Nanobody designs against the bacterial UPF0102 protein ENI55_00915

A glutamate stands out at this site, a charged residue set among the valine, leucine, isoleucine and alanine side chains of a helix. It belongs to the target, the bacterial UPF0102 protein ENI55_00915, and the binder is a nanobody. Every structure and every effect on binding here is computed by a model, with nothing measured.

Target sequence: MRFGRRAELLAALSLMLKGYRILRRRFKTSTGEIDLIARRGRLLIAVEVKARQTLGQAAEAVTPGQRARIVRALEVFIAARPDCARMDIRFDVMAVRPRCWPVHLKDAWRPDA

Starting nanobody: QLQLVESGGGLVQPGGSLRLSCAASGFTINDASTAWVRQPHGKGLEYIATIAPNTDLAWYSDSVKGRFTISRDNAKNTLYLQMNSLKPEDTAMYYCAKTGITSSGKYRIQYKGQGTQVTVSS

In silico complex, binder last:
């Protein structure tokens, strides 16, 4: 199993232990992709998993271009799921470092207005 | 500047059909999350159909599922709503909308047109 896939599985496990239900892994569209989509109650999160050496690198790793692609992909996900359209939406980063438990950066960025 | 212009409304008998059109300008309709919403007189807005960007993936409310079809024509930059088997309770002002996720983490209407009236009566 490649490090990137192991990082995603560990991130998914971390979320499940926090009470999130994983709705989709590796959600891909023609214009964007999301590593993990999860919910907890009335909160829907899109999570980007970053395997980085430092937390600073992980926090900075979602570029404006990637943010736009993630937002477009989540809009595709919501289009067929009306219960998700009424939920609160948050964009998180999960920083995965070697030999460390993942760090969950909640509300790591917001869509441009 | 963004514009959405609805047309195709009118008076129709129960069981009849209408096709609504929404001409978009200022943005590419295929790149946007778009919807048809309606407002019956004296009531709030109701989402009735959505179509996802860059796909044919659509959602319909239970009140119109099986009777209405949302589609778009990318060459004309136009959104459509085919309405079949119309009922008196479908009477409303119909709006075309560009939707999206806001910076406050909500899914909202960003722009809508002036609307086109659909009246279904015997």
């Amino acid at each position: 199993m490649r490090f990137g896939r192991r990082a995603e599985l560990l991130a998914a496990l971390s979320l499940m232990l926090k009470g999130y239900r994983i709705l989709r892994r590796r959600f891909k569209t023609s214009t964007g992709e999301i590593d993990l989509i999860a919910r907890r109650g009335r909160l829907l999160i899109a999570v980007e998993v970053k395997a980085r050496q430092t937390l600073g690198q992980a926090a900075e790793a979602v570029t404006p271009g990637q943010r736009a692609r993630i937002v477009r992909a989540l809009e595709v996900f919501i289009a067929a799921r009306p219960d998700c359209a009424r939920m609160d939406i948050r964009f998180d980063v999960m920083a995965v470092r070697p030999r460390c438990w993942p760090v969950h950066l909640k509300d790591a960025w917001r869509p441009d207005a | 500047q963004l514009q959405l212009v609805e047309s195709g409304g009118g008076l129709v008998q129960p069981g009849g059909s209408l096709r609504l059109s929404c001409a978009a300008s200022g943005f590419t309709i295929n790149d946007a999350s778009t919807a048809w919403v309606r407002q019956p007189h004296g009531k709030g807005l109701e989402y009735i159909a959505t179509i996802a960007p860059n796909t044919d993936l659509a959602w319909y409310s239970d009140s119109v599922k099986g009777r209405f079809t949302i589609s778009r024509d990318n060459a004309k930059n136009t959104l459509y709503l085919q309405m079949n088997s119309l009922k008196p309770e479908d009477t409303a002002m119909y709006y075309c909308a560009k939707t999206g996720i806001t910076s406050s983490g909500k899914y909202r209407i960003q722009y809508k047109g002036q609307g086109t009236q659909v009246t279904v009566s015997s």

Numbering runs sequentially along each chain and follows no antibody scheme. At the start, the binder's second variable loop (CDR2) and its flanking strands lie against the target helix around Val76 and Ala80. Its third loop (CDR3) reaches between the helix at Glu75 and the target strand carrying Ile89. Each design is made from the current lead, initially the starting nanobody, and compared with it.

Design 1. Changing tyrosine 107 to leucine makes the nanobody far less likely to bind, by the model. In CDR3, Tyr107 rests against the target's Ile78 and Ala85, whereas the leucine version cannot be placed reliably. Hydrophobic character alone seems insufficient, perhaps because leucine lacks the ring's reach and flat face.

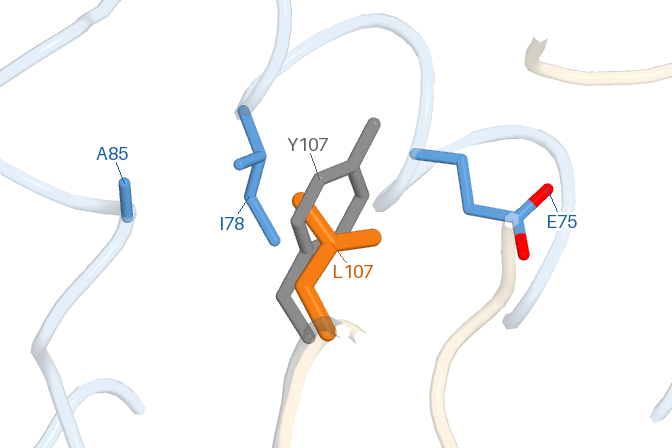
Tyrosine 107 to leucine, with the old side chain in gray, the new one in orange, and target Glu75, Ile78 and Ala85 in blue. Here and below, any dashes link polar atoms that lie close in one sampled model; the text counts only contacts that most of the models share.

Design 2. With tryptophan 59 to tyrosine and tyrosine 107 to lysine, the nanobody is predicted to bind worse. Binder Trp59 covers target Ala80 and Pro82, next to the patch under Tyr107. No dependable complex emerges. Either the smaller ring or the new charge could suit these nonpolar surfaces poorly.

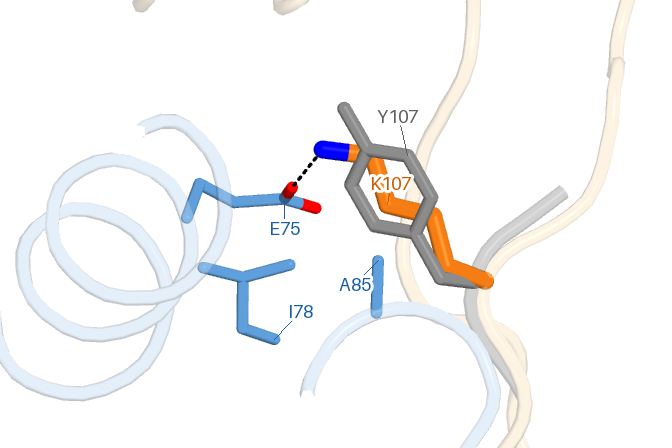
Tyrosine 107 to lysine, beside target Glu75, Ile78 and Ala85.

Design 3. Asparagine 54 to glutamine and isoleucine 101 to leucine give worse predicted binding. Binder Asn54 touches target Thr31, while Ile101 fills a pocket formed by target Val71, Leu74, Glu75, Ile78, Ile89 and Phe91. The new binding arrangement is uncertain, and the effects of the longer amide and the shifted branch cannot be separated here.

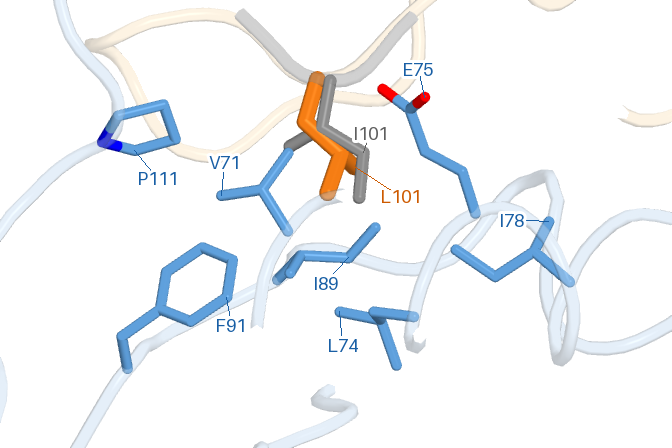
Isoleucine 101 to leucine, among target residues including Leu74, Ile78, Ile89 and Phe91.

Design 4. Proline 53 to isoleucine and serine 103 to valine leave predicted binding about the same. The nanobody sits differently, however. Its residue 53 trades contact with target Val76 for a backbone hydrogen bond to target Asp107, and residue 103 moves from target Ala113 to Leu74 and Glu75. The changes are not kept.

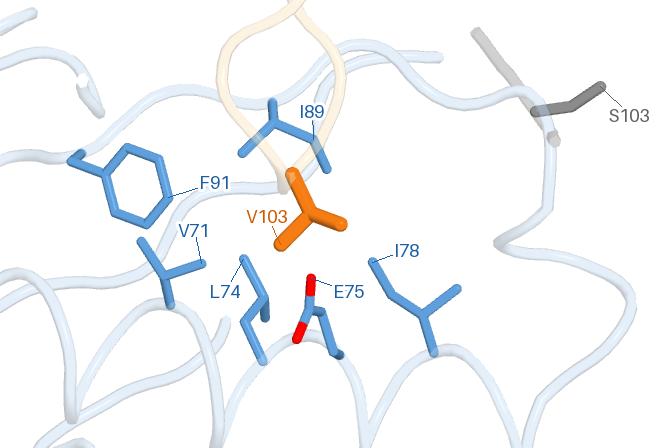
Serine 103 to valine, with the old binder laid onto the new pose, near target Leu74, Glu75 and Ile78.

Design 5. Lysine 106 to tyrosine with tyrosine 107 to arginine is predicted to bind far worse. The current lead has a salt bridge from Lys106 to target Asp88, beside the Tyr107 contact. The model finds no convincing placement for the variant, plausibly because the positive charge and the ring have each left a suitable partner.

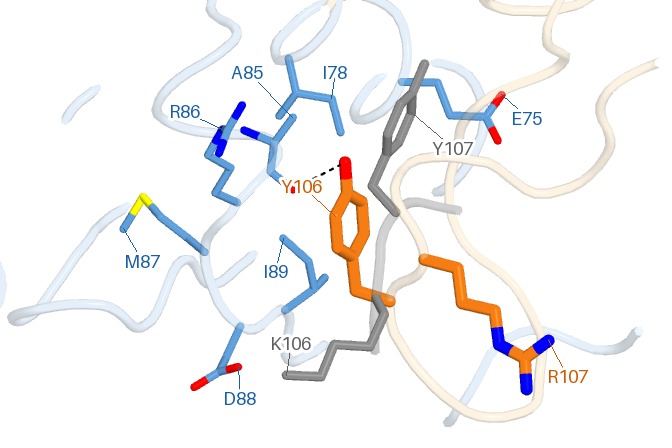
Lysine 106 to tyrosine and tyrosine 107 to arginine, near target Ile78, Ala85 and Asp88.

Design 6. After alanine 58 to valine and isoleucine 101 to tyrosine, binding is far less likely, by the model. Binder Ala58 has no consistent target contact, whereas Ile101 is closely surrounded. Tyrosine may be too bulky for that pocket, though the new complex is too uncertain to show it.

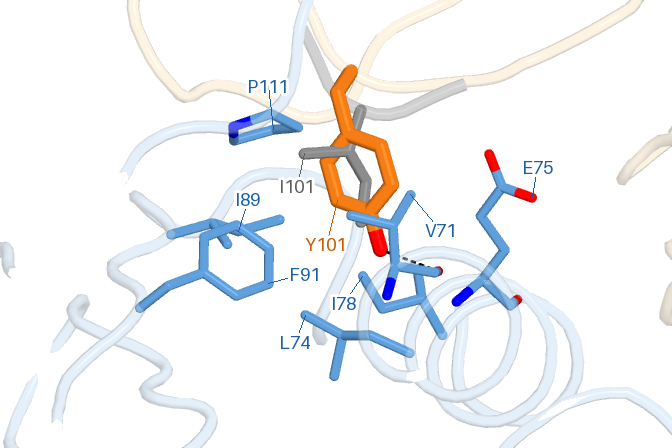
Isoleucine 101 to tyrosine, among target Val71, Leu74, Ile78, Ile89 and Phe91.

Design 7. Pairing isoleucine 101 to tyrosine with threonine 102 to lysine gives far worse predicted binding. Binder Thr102 only grazes target Pro111, and again the variant has no reliable placement. The tyrosine shared with design 6 is the likelier cause, although neither design tests it alone.

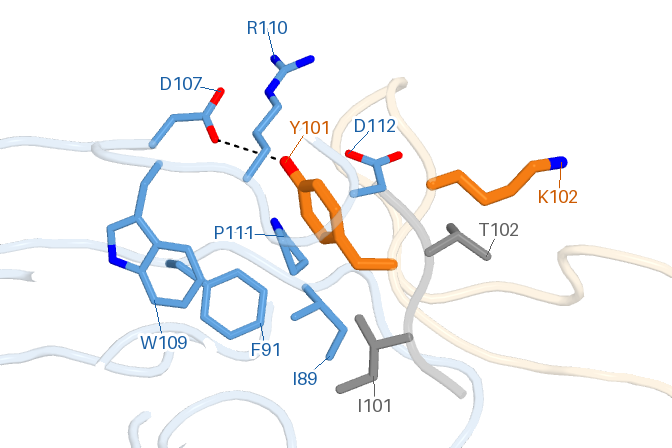
Isoleucine 101 to tyrosine and threonine 102 to lysine, near target Ile89, Phe91 and Pro111.

Design 8. With threonine 102 to valine, the nanobody is about as likely to bind as before, by the model. Both side chains merely brush target Pro111, so exchanging a hydroxyl for a methyl appears to matter little at this edge. Thr102 stays.

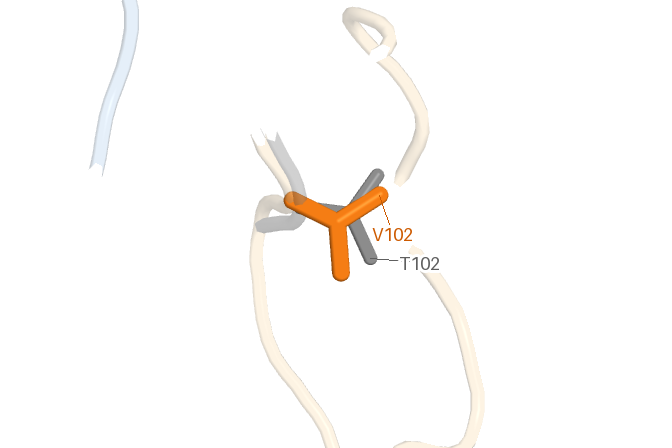
Threonine 102 to valine, with no target residue close enough to draw.

Design 9. Leucine 57 to tryptophan is predicted to bind worse. In CDR2, Leu57 makes only glancing contact with target Val76. The larger ring yields no trustworthy complex, which suggests that a light contact need not mean spare room.

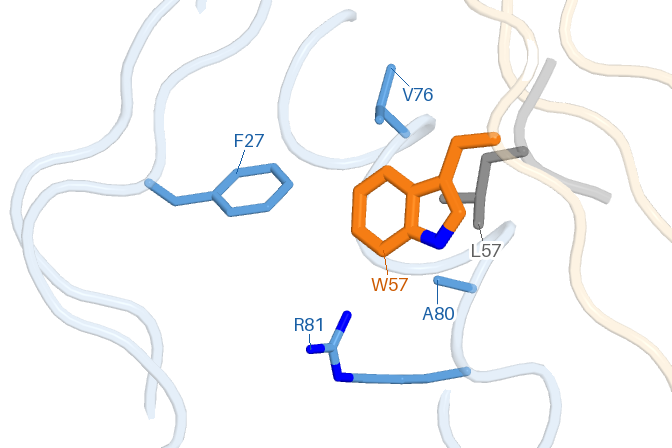
Leucine 57 to tryptophan, near target Phe27, Val76, Ala80 and Arg81.

Design 10. Alanine 58 to threonine makes the nanobody more likely to bind, by the model. Where the binder's alanine has no lasting contact, threonine just reaches target Ala80. So faint a contact does not really explain the gain. This design becomes the current lead.

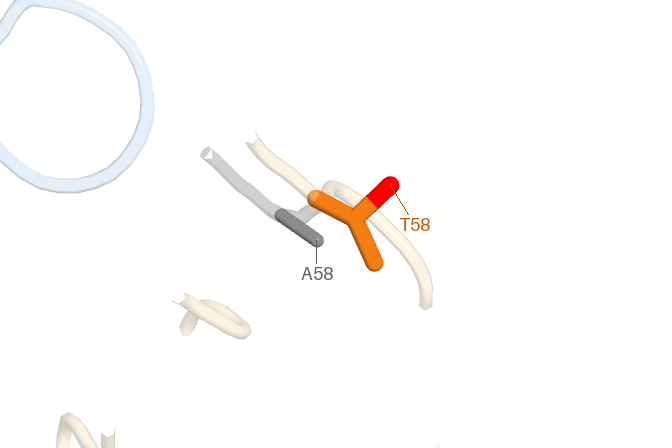
Alanine 58 to threonine, with no target residue near enough to be shown.

Design 11. Isoleucine 101 to leucine, now alone, gives worse predicted binding. Leucine keeps the backbone hydrogen bond to target Glu75 and still meets Leu74, Glu75 and Ile89, but loses Val71, Ile78 and Phe91. Since these side chains are isomers, the pocket appears to select for shape, favoring a branch close to the backbone.

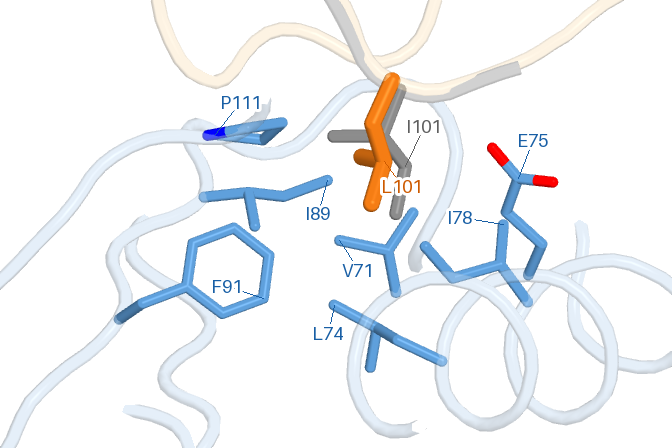
Isoleucine 101 to leucine, with target Val71, Leu74, Glu75, Ile78, Ile89 and Phe91.

Design 12. With serine 33 to asparagine and proline 53 to leucine, the nanobody is predicted to bind far better. Ser33, in its first variable loop, has no regular partner, but Asn33 lies against target Glu75 and hydrogen-bonds to its backbone. Leu53 keeps proline's contact with target Val76 and extends to Thr31 and Arg72. Both longer side chains seem to close gaps, though their shares of the gain are unresolved. The pair enters the current lead.

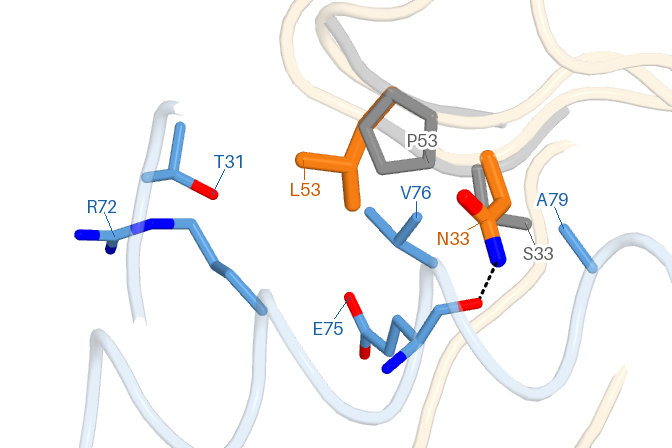
Serine 33 to asparagine and proline 53 to leucine, with target Thr31, Arg72, Glu75 and Val76.

Design 13. Returning leucine 53 to proline makes binding far less likely, by the model. The contact shrinks to target Val76 alone. Elsewhere, binder Asn33 loses its hydrogen bond to target Glu75, and binder Ile101 parts from target Val71. Leu53 therefore matters in its own right, probably by helping to seat the neighboring loops as well as covering more surface.

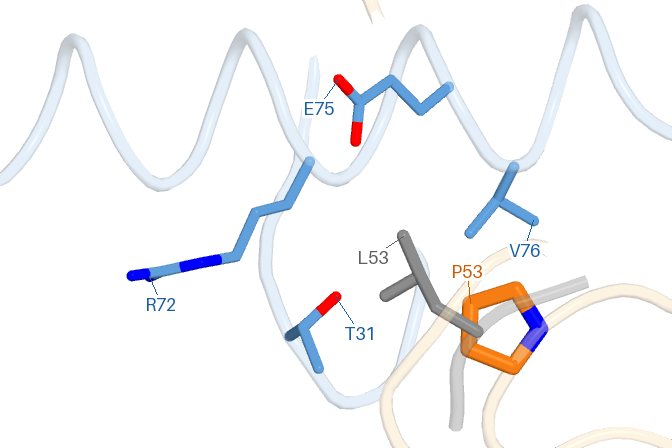
Leucine 53 to proline, beside target Thr31, Arg72, Glu75 and Val76.

Design 14. Asparagine 54 to glycine with leucine 57 to isoleucine is predicted to bind better. Gly54 retains the backbone hydrogen bond to target Ser30 but gives up contact with Thr31. Leu57 rests on target Ala80 in the current lead, while Ile57 only skims Val76 and Ala80. These lighter contacts do not account for the gain, though glycine may let the loop turn with less strain. Both changes are carried forward.

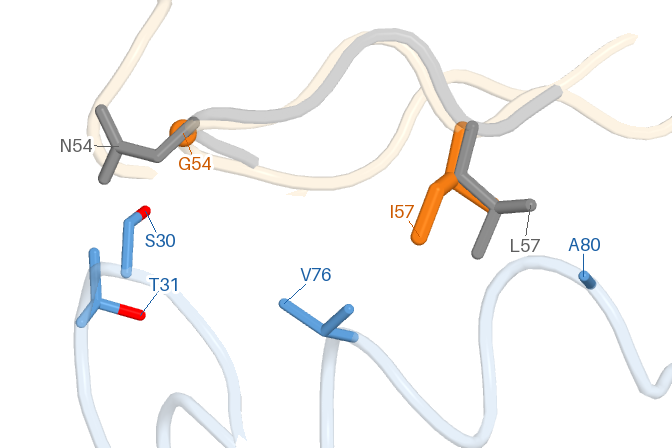
Asparagine 54 to glycine and leucine 57 to isoleucine, near target Ser30, Thr31, Val76 and Ala80.

Design 15. Isoleucine 101 to tyrosine and serine 103 to tyrosine give far worse predicted binding. Tyr101 touches target Ile89, Phe91 and Pro111, but loses the helix contacts and the backbone hydrogen bond to Glu75. Residue 103 still meets target Ala113, and binder Tyr107 gains contact with Glu75. A ring too large for the pocket would explain this result along with designs 6 and 7.

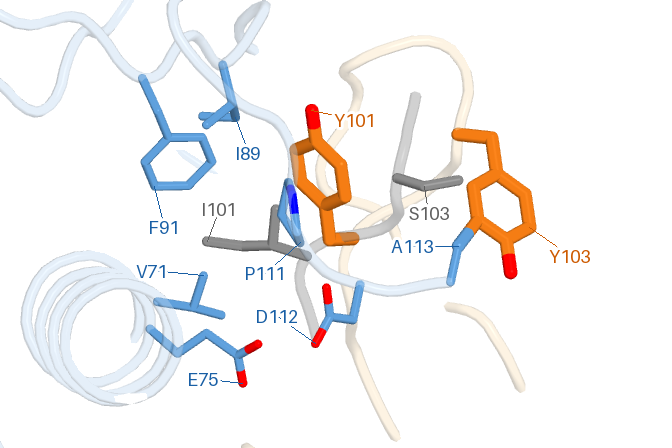
Isoleucine 101 to tyrosine and serine 103 to tyrosine, near target Glu75, Ile89, Phe91, Pro111 and Ala113.

Design 16. Changing asparagine 33 to valine leaves the nanobody far less likely to bind, by the model. Valine still touches target Glu75 and adds Ala79, but its side chain cannot hydrogen-bond to the Glu75 backbone. That polar link seems worth more than the added nonpolar contact.

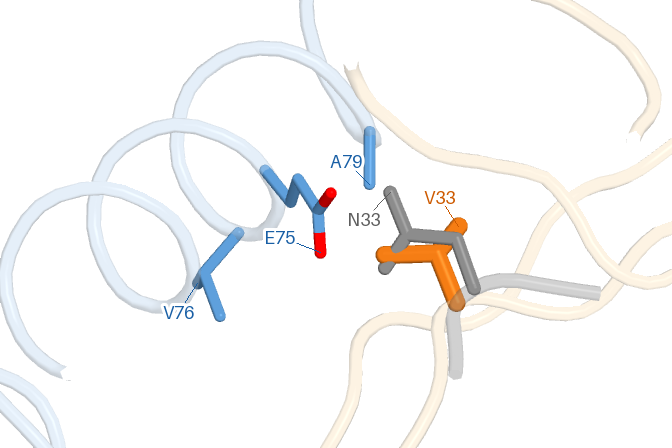
Asparagine 33 to valine, beside target Glu75, Val76 and Ala79.

Design 17. With asparagine 33 to proline and alanine 52 to glutamate, predicted binding is far worse. The new residues still meet target Glu75 and Val76 respectively, but the hydrogen bond from position 33 is gone. That loss may be compounded by proline's rigidity or by a charge pressed against nonpolar Val76.

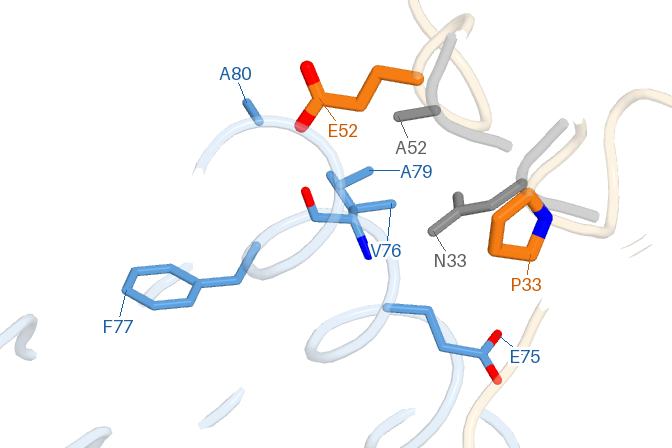
Asparagine 33 to proline and alanine 52 to glutamate, near target Glu75, Val76 and Ala79.

Design 18. Lysine 106 to glutamine and tyrosine 107 to glutamate make binding far less likely, by the model. Glutamine cannot form the salt bridge with target Asp88, and glutamate replaces the ring on target Ile78 and Ala85 with an acid that Asp88 may repel. The complex is too poorly defined to confirm either effect.

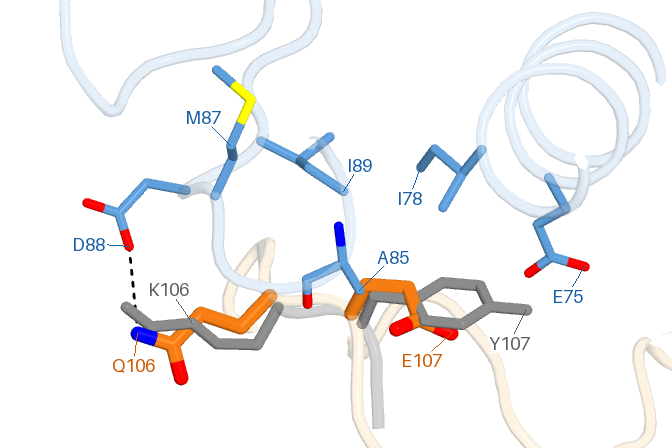
Lysine 106 to glutamine and tyrosine 107 to glutamate, with target Ile78, Ala85 and Asp88.

Design 19. Alanine 52 to tryptophan is predicted to bind far worse. The binder's small methyl group sits directly against target Val76, and with tryptophan the model cannot settle on a placement. Together with the glutamate in design 17, this suggests little room at position 52.

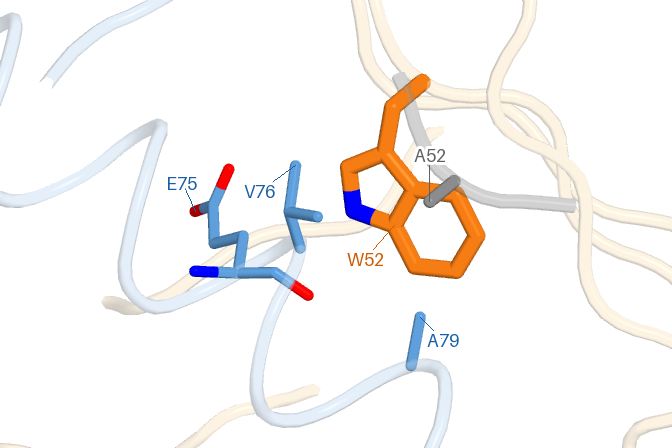
Alanine 52 to tryptophan, beside target Glu75, Val76 and Ala79.

The best design overall is design 14, predicted to bind far better than the starting nanobody and modelled with a confident interface. It carries serine 33 to asparagine, proline 53 to leucine, asparagine 54 to glycine, leucine 57 to isoleucine and alanine 58 to threonine.

Final nanobody: QLQLVESGGGLVQPGGSLRLSCAASGFTINDANTAWVRQPHGKGLEYIATIALGTDITWYSDSVKGRFTISRDNAKNTLYLQMNSLKPEDTAMYYCAKTGITSSGKYRIQYKGQGTQVTVSS

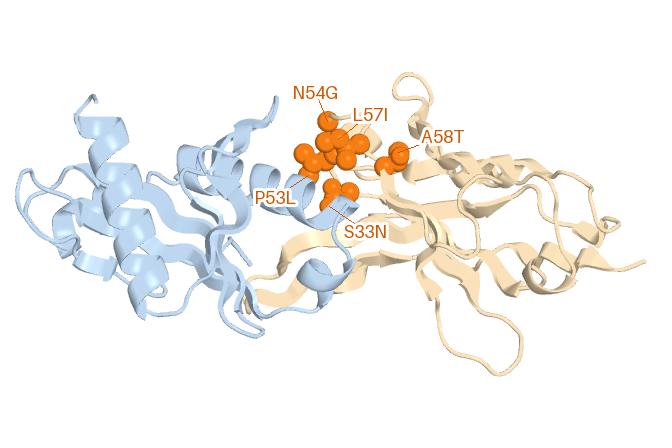
The whole final complex, with the target in pale blue, the binder in pale orange, and side chains that differ from the start as orange spheres.

Against this target, the predictions favor a close fit along the helix around Glu75 and the neighboring strand. Binder position 101 does best with isoleucine, filling the pocket between them while its backbone bonds to Glu75. Position 33 favors an amide that reaches the Glu75 backbone, and position 53 a leucine spanning target Thr31, Arg72, Glu75 and Val76. Position 52 appears to need a small side chain.

Around this core, the predictions favor keeping binder Tyr107 on target Ile78 and Ala85. They also support Trp59 over target Ala80 and Pro82, and a positive Lys106 opposite target Asp88, though these are tested only in paired changes. Hydrogen bonds from binder Thr50, Gly54 and Gly105 to target Ala79, Ser30 and Ile89 add to the modelled interface. Thr58 and the Gly54 and Ile57 pair are favored for reasons the contacts leave unclear.

The changes to avoid, by the model, are bulky rings at binder positions 52, 57 and 101, altered branching at 101, proline at 53, loss of the hydrogen bond at 33, and aliphatic or charged replacements for the ring at 107.